The target was the SNRNP25 ubiquitin-like domain-containing protein from Lichtheimia, possibly a single domain of it.

Target sequence: MIEELETLIAIEQGRAYRIKVDRNKLEPMYIVVKQASSIRDIKRLIQIQFGRIHPQQRVSWKYIWRTFCLSFKGKRLLDDEAVVSQLGIAQDSVLTFTKLAFEKGNHRPAWRRRQHS

Starting nanobody (VHH) binder, numbered sequentially along the chain: QVQLVESGGGLVQPGGSLRLSCAASRSLSDFIDVGWYRQAPGKERESVASHTFVLGTDYADSVKGRFTISRDNAKNTVYLQMNSLKPEDTAVYYCTTVDSRTGRRSWGQGTQVTVSS

Folding the sequences together gives this model.
């Protein structure tokens, strides 16, 4: 309750942004970030918010962040230290997940050519 | 650990349809990524269709509009409906899952699909 009011006040005062994380045809996710937040902070907030929405689902975020990155206006956000305001992310901005071309998991099951090992 | 058993492959004429099934030995809710890959003779294994909880359903461009991934959670079964089949779809089709907790990928043994007149 107090945190909710502080969040609304920060948004009203332009100190924080409510942004949408688009998930294609899945229900979008909303997070609140500060102007000085980093992409690393956004990833952490996504993980926290996902845990609130899906409390029974345990998630390997290691798999997710090696398979996907966030994108803003078609631009991949690959630098975890990049700052929200410097990227032009602001109130009502939309982020998406983009699949990384090379990432299928760094560790393979044994079904490959090593079946005889 | 999970066992994945594919079925529904076979020989079909161009323009025909097949429905592949993949029975998992565990609840589908355990997986952050479920999908289908295929491998034609002399080619690399490629993703055909997948469903992730961060992005939803995604298809290879070569099968969009013709193939549909779906699931029956009560039966722990993933499906691939393949319509308007072409000779180029001839391959061994593999079911695959990624454990949501560990991020470990598992594979089925594959089912042969042959599209030939």
């Amino acid at each position: 309750m107090i945190e909710e009011l502080e969040t609304l006040i920060a948004i009203e005062q332009g100190r924080a942004y409510r942004i949408k994380v688009d998930r294609n045809k899945l229900e979008p996710m909303y997070i609140v970030v500060k102007q000085a937040s980093s992409i690393r902070d956004i990833k952490r907030l996504i993980q926290i918010q996902f845990g609130r929405i899906h409390p029974q689902q345990r998630v390997s975020w290691k798999y997710i962040w090696r398979t996907f990155c966030l994108s803003f206006k078609g631009k991949r956000l690959l630098d975890d230290e990049a700052v929200v305001s410097q990227l032009g992310i602001a109130q009502d901005s939309v982020l998406t997940f983009t699949k990384l071309a090379f990432e299928k998991g760094n560790h393979r099951p044994a079904w490959r050519r090593r079946q005889h090992s | 650990q999970v066992q994945l058993v594919e079925s529904g492959g076979g020989l079909v004429q161009p323009g025909g349809s097949l429905r592949l099934s993949c029975a998992a030995s565990r609840s589908l809710s355990d997986f952050i990524d479920v999908g289908w890959y295929r491998q034609a003779p002399g080619k690399e294994r490629e993703s055909v269709a997948s469903h992730t909880f961060v992005l939803g359903t995604d298809y290879a461009d070569s099968v969009k509009g013709r193939f549909t991934i779906s699931r029956d959670n009560a039966k722990n079964t993933v499906y691939l409906q393949m319509n308007s089949l072409k000779p180029e779809d001839t391959a061994v089709y593999y079911c695959t899952t990624v454990d949501s907790r560990t991020g470990r990928r598992s594979w089925g043994q594959g089912t042969q699909v042959t599209v030939s007149s």

All structures and outcomes below were computed predictions, not laboratory measurements.

Trial 1 combined D33→L in CDR1 with S106→N in CDR3. Binder D33 had lain against the helical target residue Y63 and hydrogen-bonded to it, while S106 had no persistent contact. The pair was predicted to weaken binding and was discarded. L33 only grazed Y63, N106 remained out of contact, and binder S100 lost its hydrogen bond to the backbone of target R58. Leucine cannot accept a bond from the tyrosine hydroxyl, making position 33 the likelier cause, although neither substitution was tested alone.

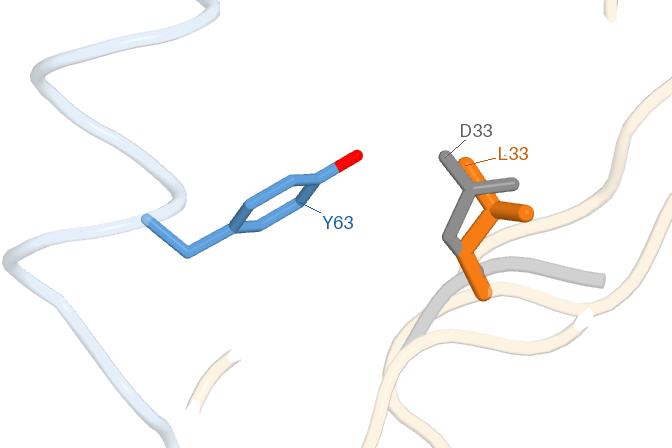
D33→L beside target Y63, with the old side chain in gray, the new one in orange and the target in blue. Here and below, any dashes link polar atoms that lie close in one sampled model; the text counts only contacts that most of the models share.

Trial 2 introduced V98→Y in CDR3, where the valine had rested against target Y63. Predicted binding weakened sharply, and the valine was retained. Y98 still contacted Y63 and added a hydrogen bond to target R66, but the nanobody shifted on the target. Binder Y37 and S47 formed hydrogen bonds to target K99, while S100 lost its backbone bond with target S60. The aromatic ring was probably too large to fit without displacing the binder.

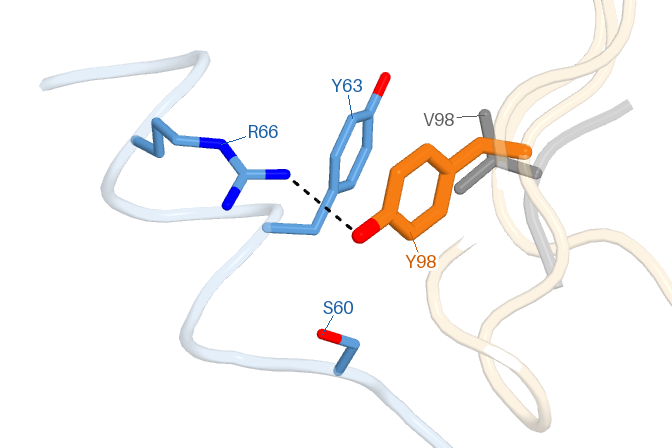
V98→Y with target S60, Y63 and R66.

Trial 3 paired D33→E with L55→V in CDR2. Binder D33 had been hydrogen-bonded to target Y63; L55 had contacted the target strand residues F68 and F97 and made a backbone hydrogen bond to target N24. Together the substitutions were predicted to strengthen binding, and this design became the parent sequence, the best so far and the basis for further trials. E33 preserved both the bond and the contact with Y63. V55 kept both phenylalanines but not the N24 bond, and framework S47 gained a hydrogen bond to target K99. A longer carboxylate and a more compact hydrophobe may have seated the loops better, but their contributions could not be separated.

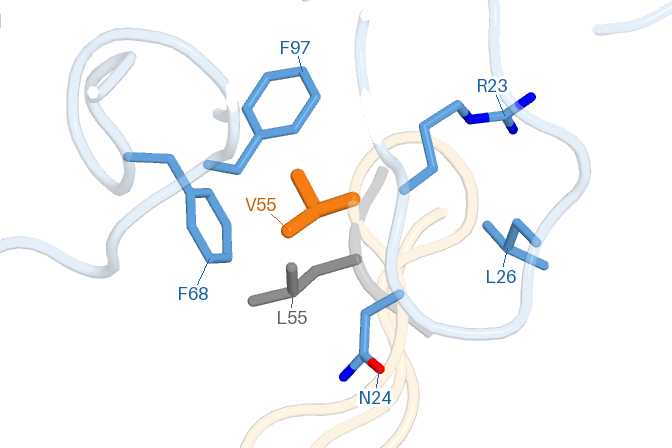
L55→V with target R23, N24, L26, F68 and F97.

In trial 4, V55→E replaced the valine lying against target F68 and F97. A large loss of binding was predicted, so V55 stayed. The glutamate reached F68 but not F97. Although binder V54 gained contact with F68, the S47 bond to target K99 disappeared, as did the close contacts of binder E33 with target Y63 and binder F53 with target H54. Placing a charge against this aromatic surface probably carried a desolvation cost.

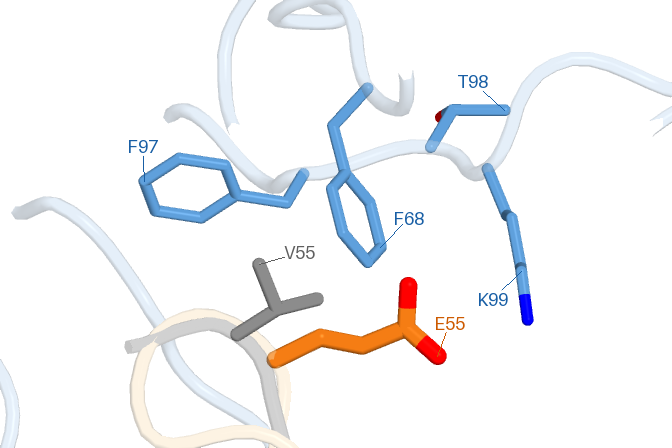
V55→E with target F68, F97, T98 and K99.

Trial 5 tested I32→M in CDR1, where the isoleucine had touched target V59, Y63 and I64. This substitution was predicted to strengthen binding and was carried into the parent sequence. M32 kept those partners and also reached target S60, while binder S100 came against target R58. Binder F53 moved onto target V59, giving up target F50 and H54 and its backbone bond to R23. The longer, flexible methionine probably fitted this largely nonpolar surface more fully than the branched isoleucine.

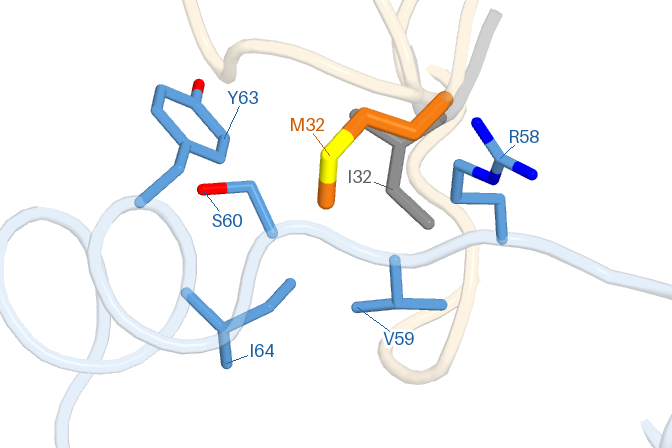
I32→M with target R58, V59, S60, Y63 and I64.

Trial 6 made the CDR2 substitution D58→P at a residue that had only brushed target K99. The prediction was for weaker binding, and the proline was not adopted. P58 made marginal contact with target N24 and F68, which did little to explain the result. Proline may have constrained the backbone, or the aspartate may have offered a loose attraction to the lysine.

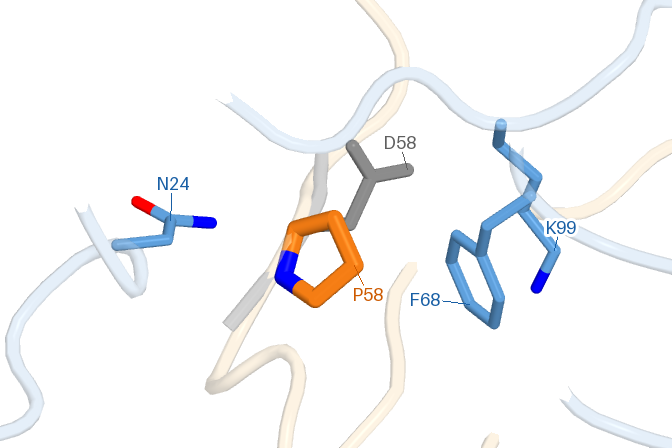
D58→P with target N24, F68 and K99.

In trial 7, T102→L altered a CDR3 residue at the fringe of target S60. Predicted binding was essentially unchanged, and the parent sequence was kept. L102 was equally peripheral, although binder S100 formed a hydrogen bond to the backbone of target R58. The added hydrophobic bulk apparently had little to bury itself against.

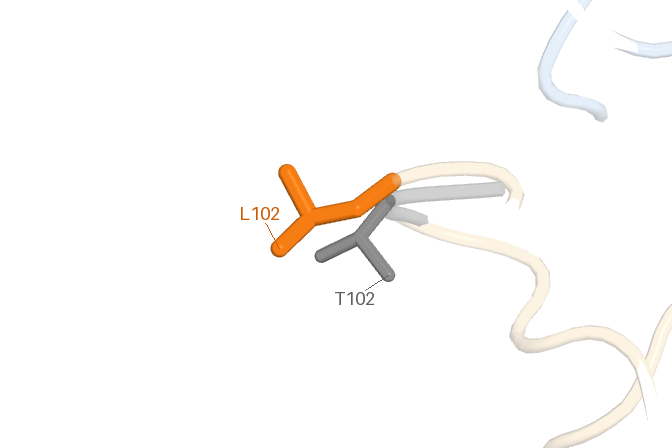
T102→L, with the old binder overlaid on the new pose and no target residue near enough to be drawn.

Trial 8 examined R101→P in CDR3. Binder R101 had lain against target R58, bringing two positive charges close together. The substitution made no appreciable difference to predicted binding and was not carried forward. P101 maintained the contact without the charge, and binder S100 exchanged its close contact with R58 for a hydrogen bond to that residue's backbone. The backbone bond from binder G103 to target R66 was lost. Either the repulsion was minor or its relief was offset by these changes.

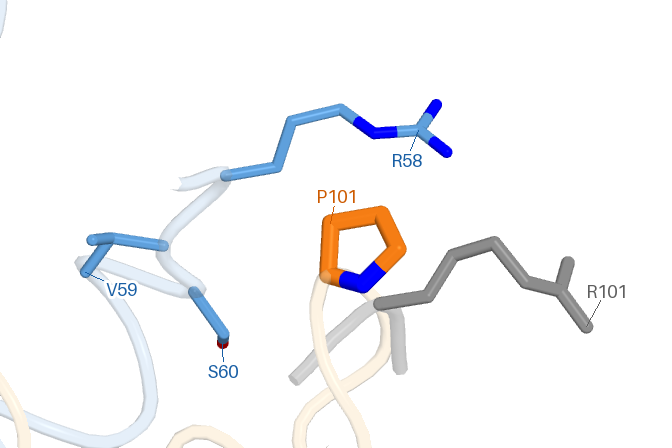
R101→P with target R58, V59 and S60.

Trial 9 combined D58→S with V98→A. Binder D58 had been at the edge of target K99, and V98 had contacted target Y63. Binding was predicted to weaken, and both substitutions were dropped. S58 skimmed target F68 and K99, and A98 still touched Y63. Three interactions disappeared elsewhere: binder V54 with target F97, S100 with target R58, and G103 with target R66. The smaller alanine may have supported the interface less well, but removal of the aspartate, also seen in trial 6, could equally have been responsible.

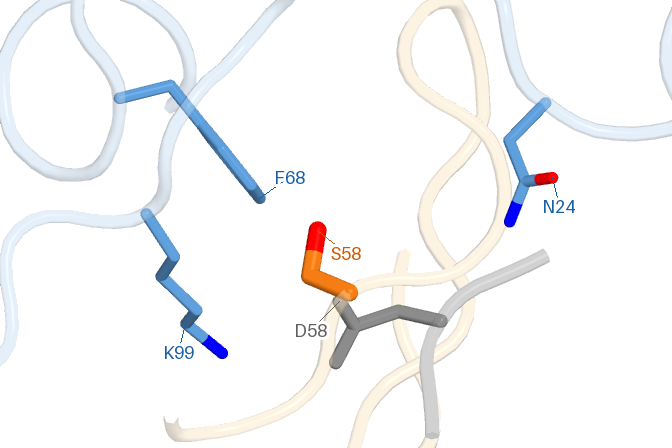
D58→S with target N24, F68 and K99.

In trial 10, T52→S removed a methyl group from a CDR2 residue that had contacted target F68. Predicted binding remained about level, so T52 was kept. S52 left F68 and only lightly touched target L26 and I64. Binder F53 recovered target F50 and the backbone bond to R23, whereas V54 lost target F97 and S100 lost target R58. These gains and losses may have roughly cancelled.

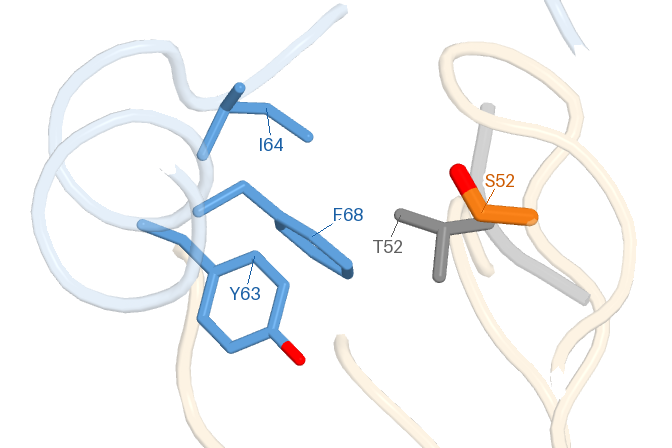
T52→S with target Y63, I64 and F68.

Trial 11 applied S100→A to the CDR3 serine resting against target R58. The effect on predicted binding was negligible, and the parent sequence stood. A100 held the R58 contact and formed a backbone-to-backbone hydrogen bond with target S60. The serine hydroxyl therefore seemed dispensable when the side chain remained small.

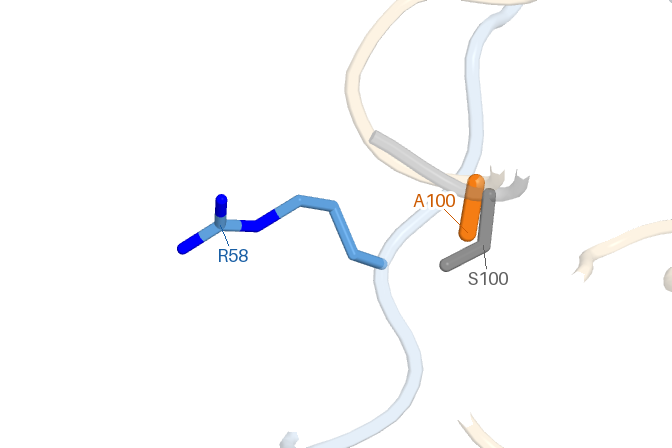
S100→A beside target R58.

Trial 12 tested R101→K, again replacing the arginine next to the like-charged target R58. No clear change in binding was predicted, and the lysine was not adopted. K101 retained the contact with R58. Together with the proline result, this suggested that the guanidinium group made no essential contribution.

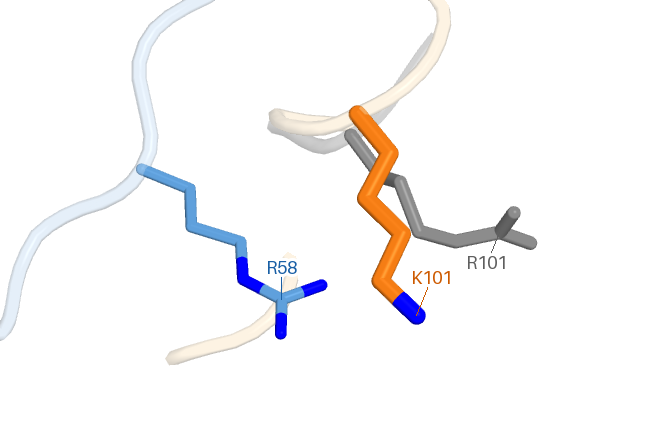
R101→K beside target R58.

Trial 13 joined T52→V with R105→G in CDR3. Binder T52 had contacted target F68, and R105 had hydrogen-bonded to target Y63. This combination was predicted to weaken binding and was set aside. V52 kept F68, but G105 made no lasting contact, and binder E33 no longer lay closely against Y63. Binder F53 moved from target V59 to F50 and H54 and regained its backbone bond to R23. Reduced engagement of Y63 was a plausible cause, though the loss of the T52 hydroxyl could also have mattered.

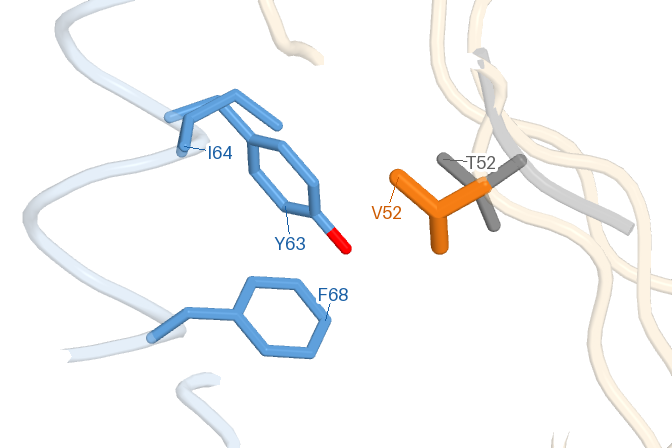
T52→V with target Y63, I64 and F68.

Trial 14 combined T52→S with V55→M. Both original residues had touched target F68, and V55 had also touched F97. Predicted binding fell steeply, leaving the parent sequence in place. M55 contacted both phenylalanines and extended to target I64, while S52 only grazed target L26. Binder F53 regained its R23 backbone bond but left target V59, E33 lost close contact with target Y63, and G103 lost its bond to target R66. Because T52→S alone had been neutral, the methionine, by itself or in this pairing, was the likely cause. Its length may have crowded a site that valine fitted.

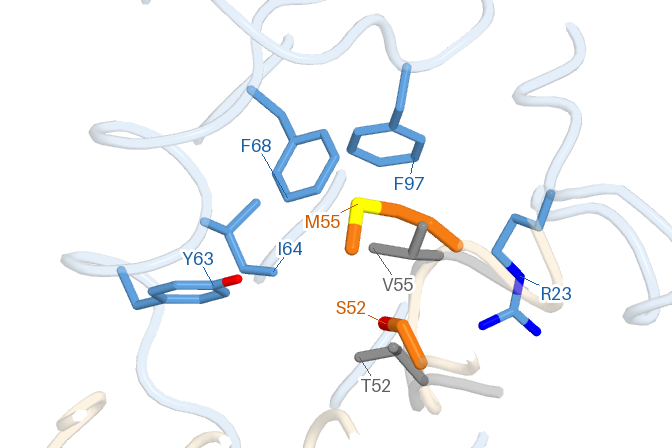
V55→M and T52→S with target R23, Y63, I64, F68 and F97.

In trial 15, S100→R replaced the small residue adjoining target R58. Weaker binding was predicted, and the serine was retained. R100 still contacted R58 and binder F53 gained target F50, but the bond from binder G103 to target R66 was lost. The added bulk probably disturbed CDR3, and a positive charge beside R58 may have added to the cost.

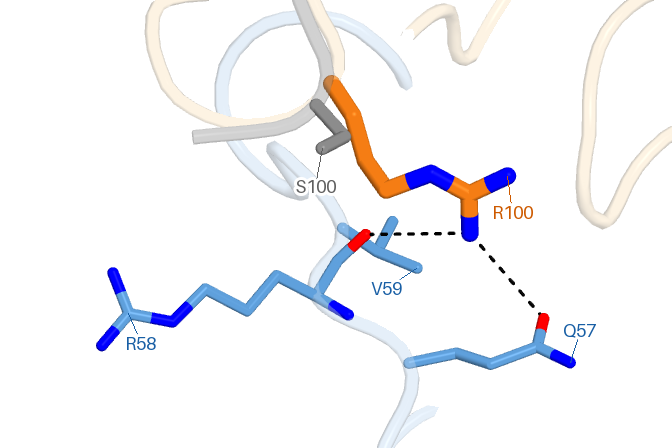
S100→R with target Q57, R58 and V59.

Trial 16 placed S100→I at the same site next to target R58. This substitution was also predicted to weaken binding and was discarded. I100 kept the R58 contact, binder F53 gained target F50, and V55 gained target I64. However, binder V54 lost I64 and F97, and the G103 bond to target R66 again disappeared. With alanine tolerated and both larger residues disfavored, size appeared a better explanation than charge alone.

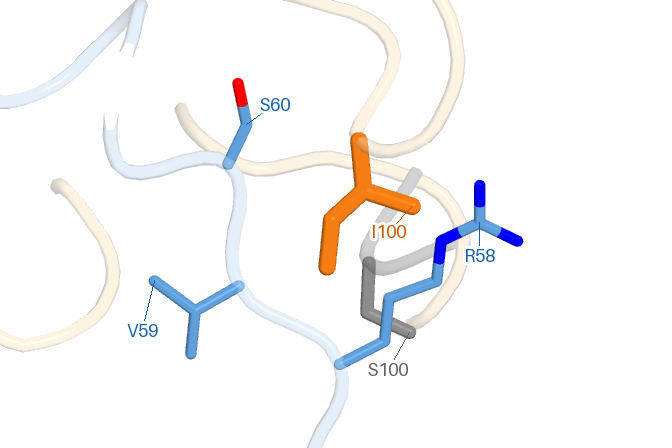
S100→I with target R58, V59 and S60.

Trial 17 combined E33→V with V54→E in CDR2. Binder E33 had contacted and hydrogen-bonded to target Y63. V54 had sat among target F50, V59, W61, I64 and F97, with its backbone bonded to target R23. The pair was predicted to weaken binding severely and was dropped. The complex could not be modelled reliably, so no new contacts could be assigned. Removing a hydrogen-bond acceptor from Y63 and putting a charge into a hydrophobic pocket were both plausible causes, and the trial did not distinguish them.

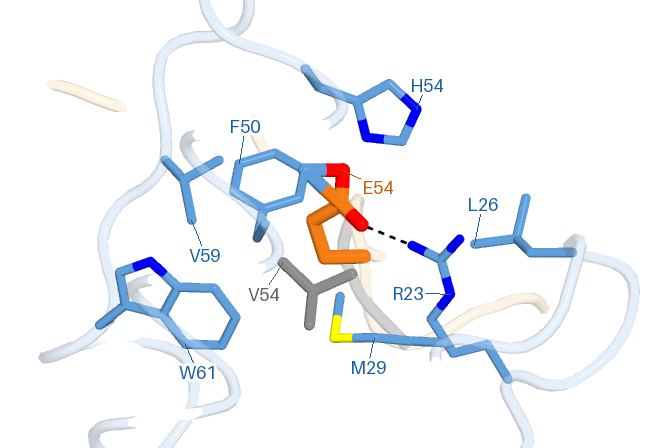
V54→E with target R23, L26, M29, F50, H54, V59 and W61.

Trial 18 paired T52→A with R101→S, at binder residues that had contacted target F68 and R58, respectively. Predicted binding declined, and neither was kept. A52 only brushed target L26, and S101 had slight contact with target R58 and S60, although binder F53 recovered its backbone bond to R23. Each position had tolerated other replacements, so the simultaneous loosening of both contacts may have been the problem. Neither substitution could be singled out.

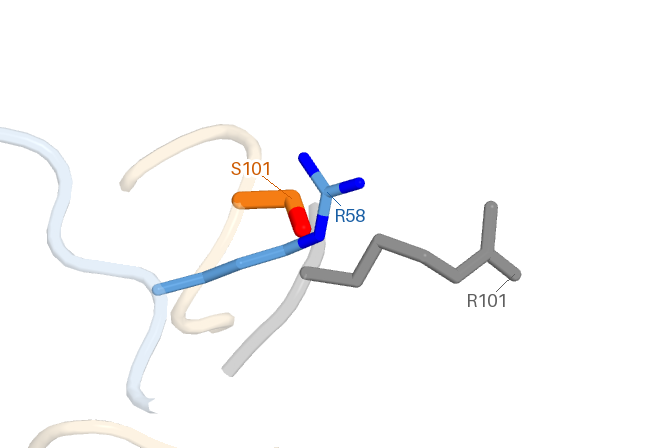
R101→S beside target R58.

Trial 19 introduced G103→R in CDR3, where the glycine backbone had hydrogen-bonded to target R66. A large weakening of binding was predicted, and the glycine was retained. R103 lay against target S60 and made no bond to R66, while binder F53 left target V59 and regained the R23 backbone bond. The R66 bond had been lost without a net penalty in trial 8, so its absence was probably not the whole explanation. The loop may have needed glycine's small size or flexibility, and another positive charge may have suited this arginine-rich surface poorly.

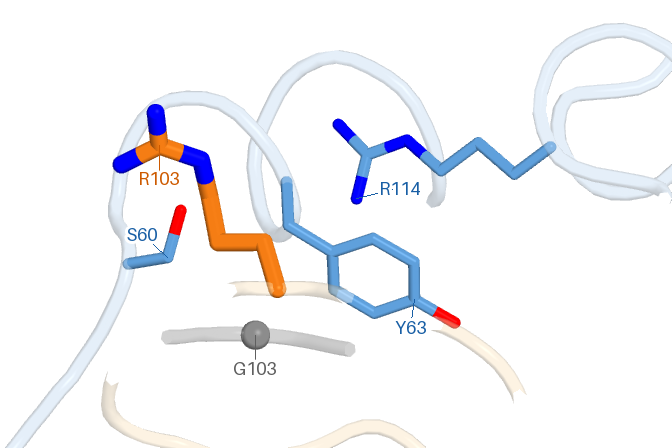
G103→R with target S60, Y63 and R114.

The best design overall was the parent sequence established in trial 5, carrying I32→M, D33→E and L55→V. It had a confidently modelled interface and was predicted to bind far more strongly than the starting nanobody.

Final sequence: QVQLVESGGGLVQPGGSLRLSCAASRSLSDFMEVGWYRQAPGKERESVASHTFVVGTDYADSVKGRFTISRDNAKNTVYLQMNSLKPEDTAVYYCTTVDSRTGRRSWGQGTQVTVSS

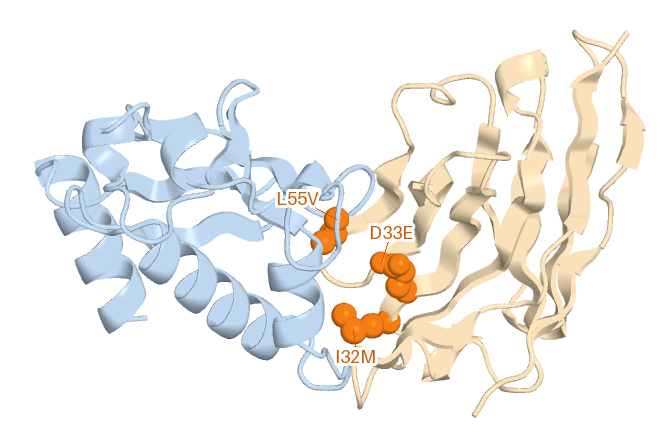
The whole final complex, with the target in pale blue, the binder in pale orange and the side chains that differ from the start as orange spheres.

The predictions favored a binder that engaged two adjoining features of this target. The first was the hydrophobic surface formed by target F50, V59, W61, I64, F68 and F97, covered by binder F53, V54 and V55. Compact nonpolar side chains appeared to suit positions 54 and 55, whereas designs with glutamate at either, or methionine at 55, were strongly disfavored. The second was target Y63, surrounded by a flexible hydrophobe at binder position 32, a carboxylate at 33, a modestly sized valine at 98 and a hydrogen-bonding arginine at 105. Methionine at 32 was the only substitution predicted to help on its own; the support for E33, V54 and R105 came from trials with paired changes.

Around target R58, S60 and R66, the predictions favored serine or alanine at binder position 100 and glycine at 103. Positions 52, 101 and 102 tolerated the single substitutions tried without benefiting, while both designs that replaced binder D58 were predicted to bind more weakly. The main things to avoid were charge on the hydrophobic surface, loss of the polar partners of Y63, and bulky residues at 98, 100 or 103, even when these brought new contacts or hydrogen bonds.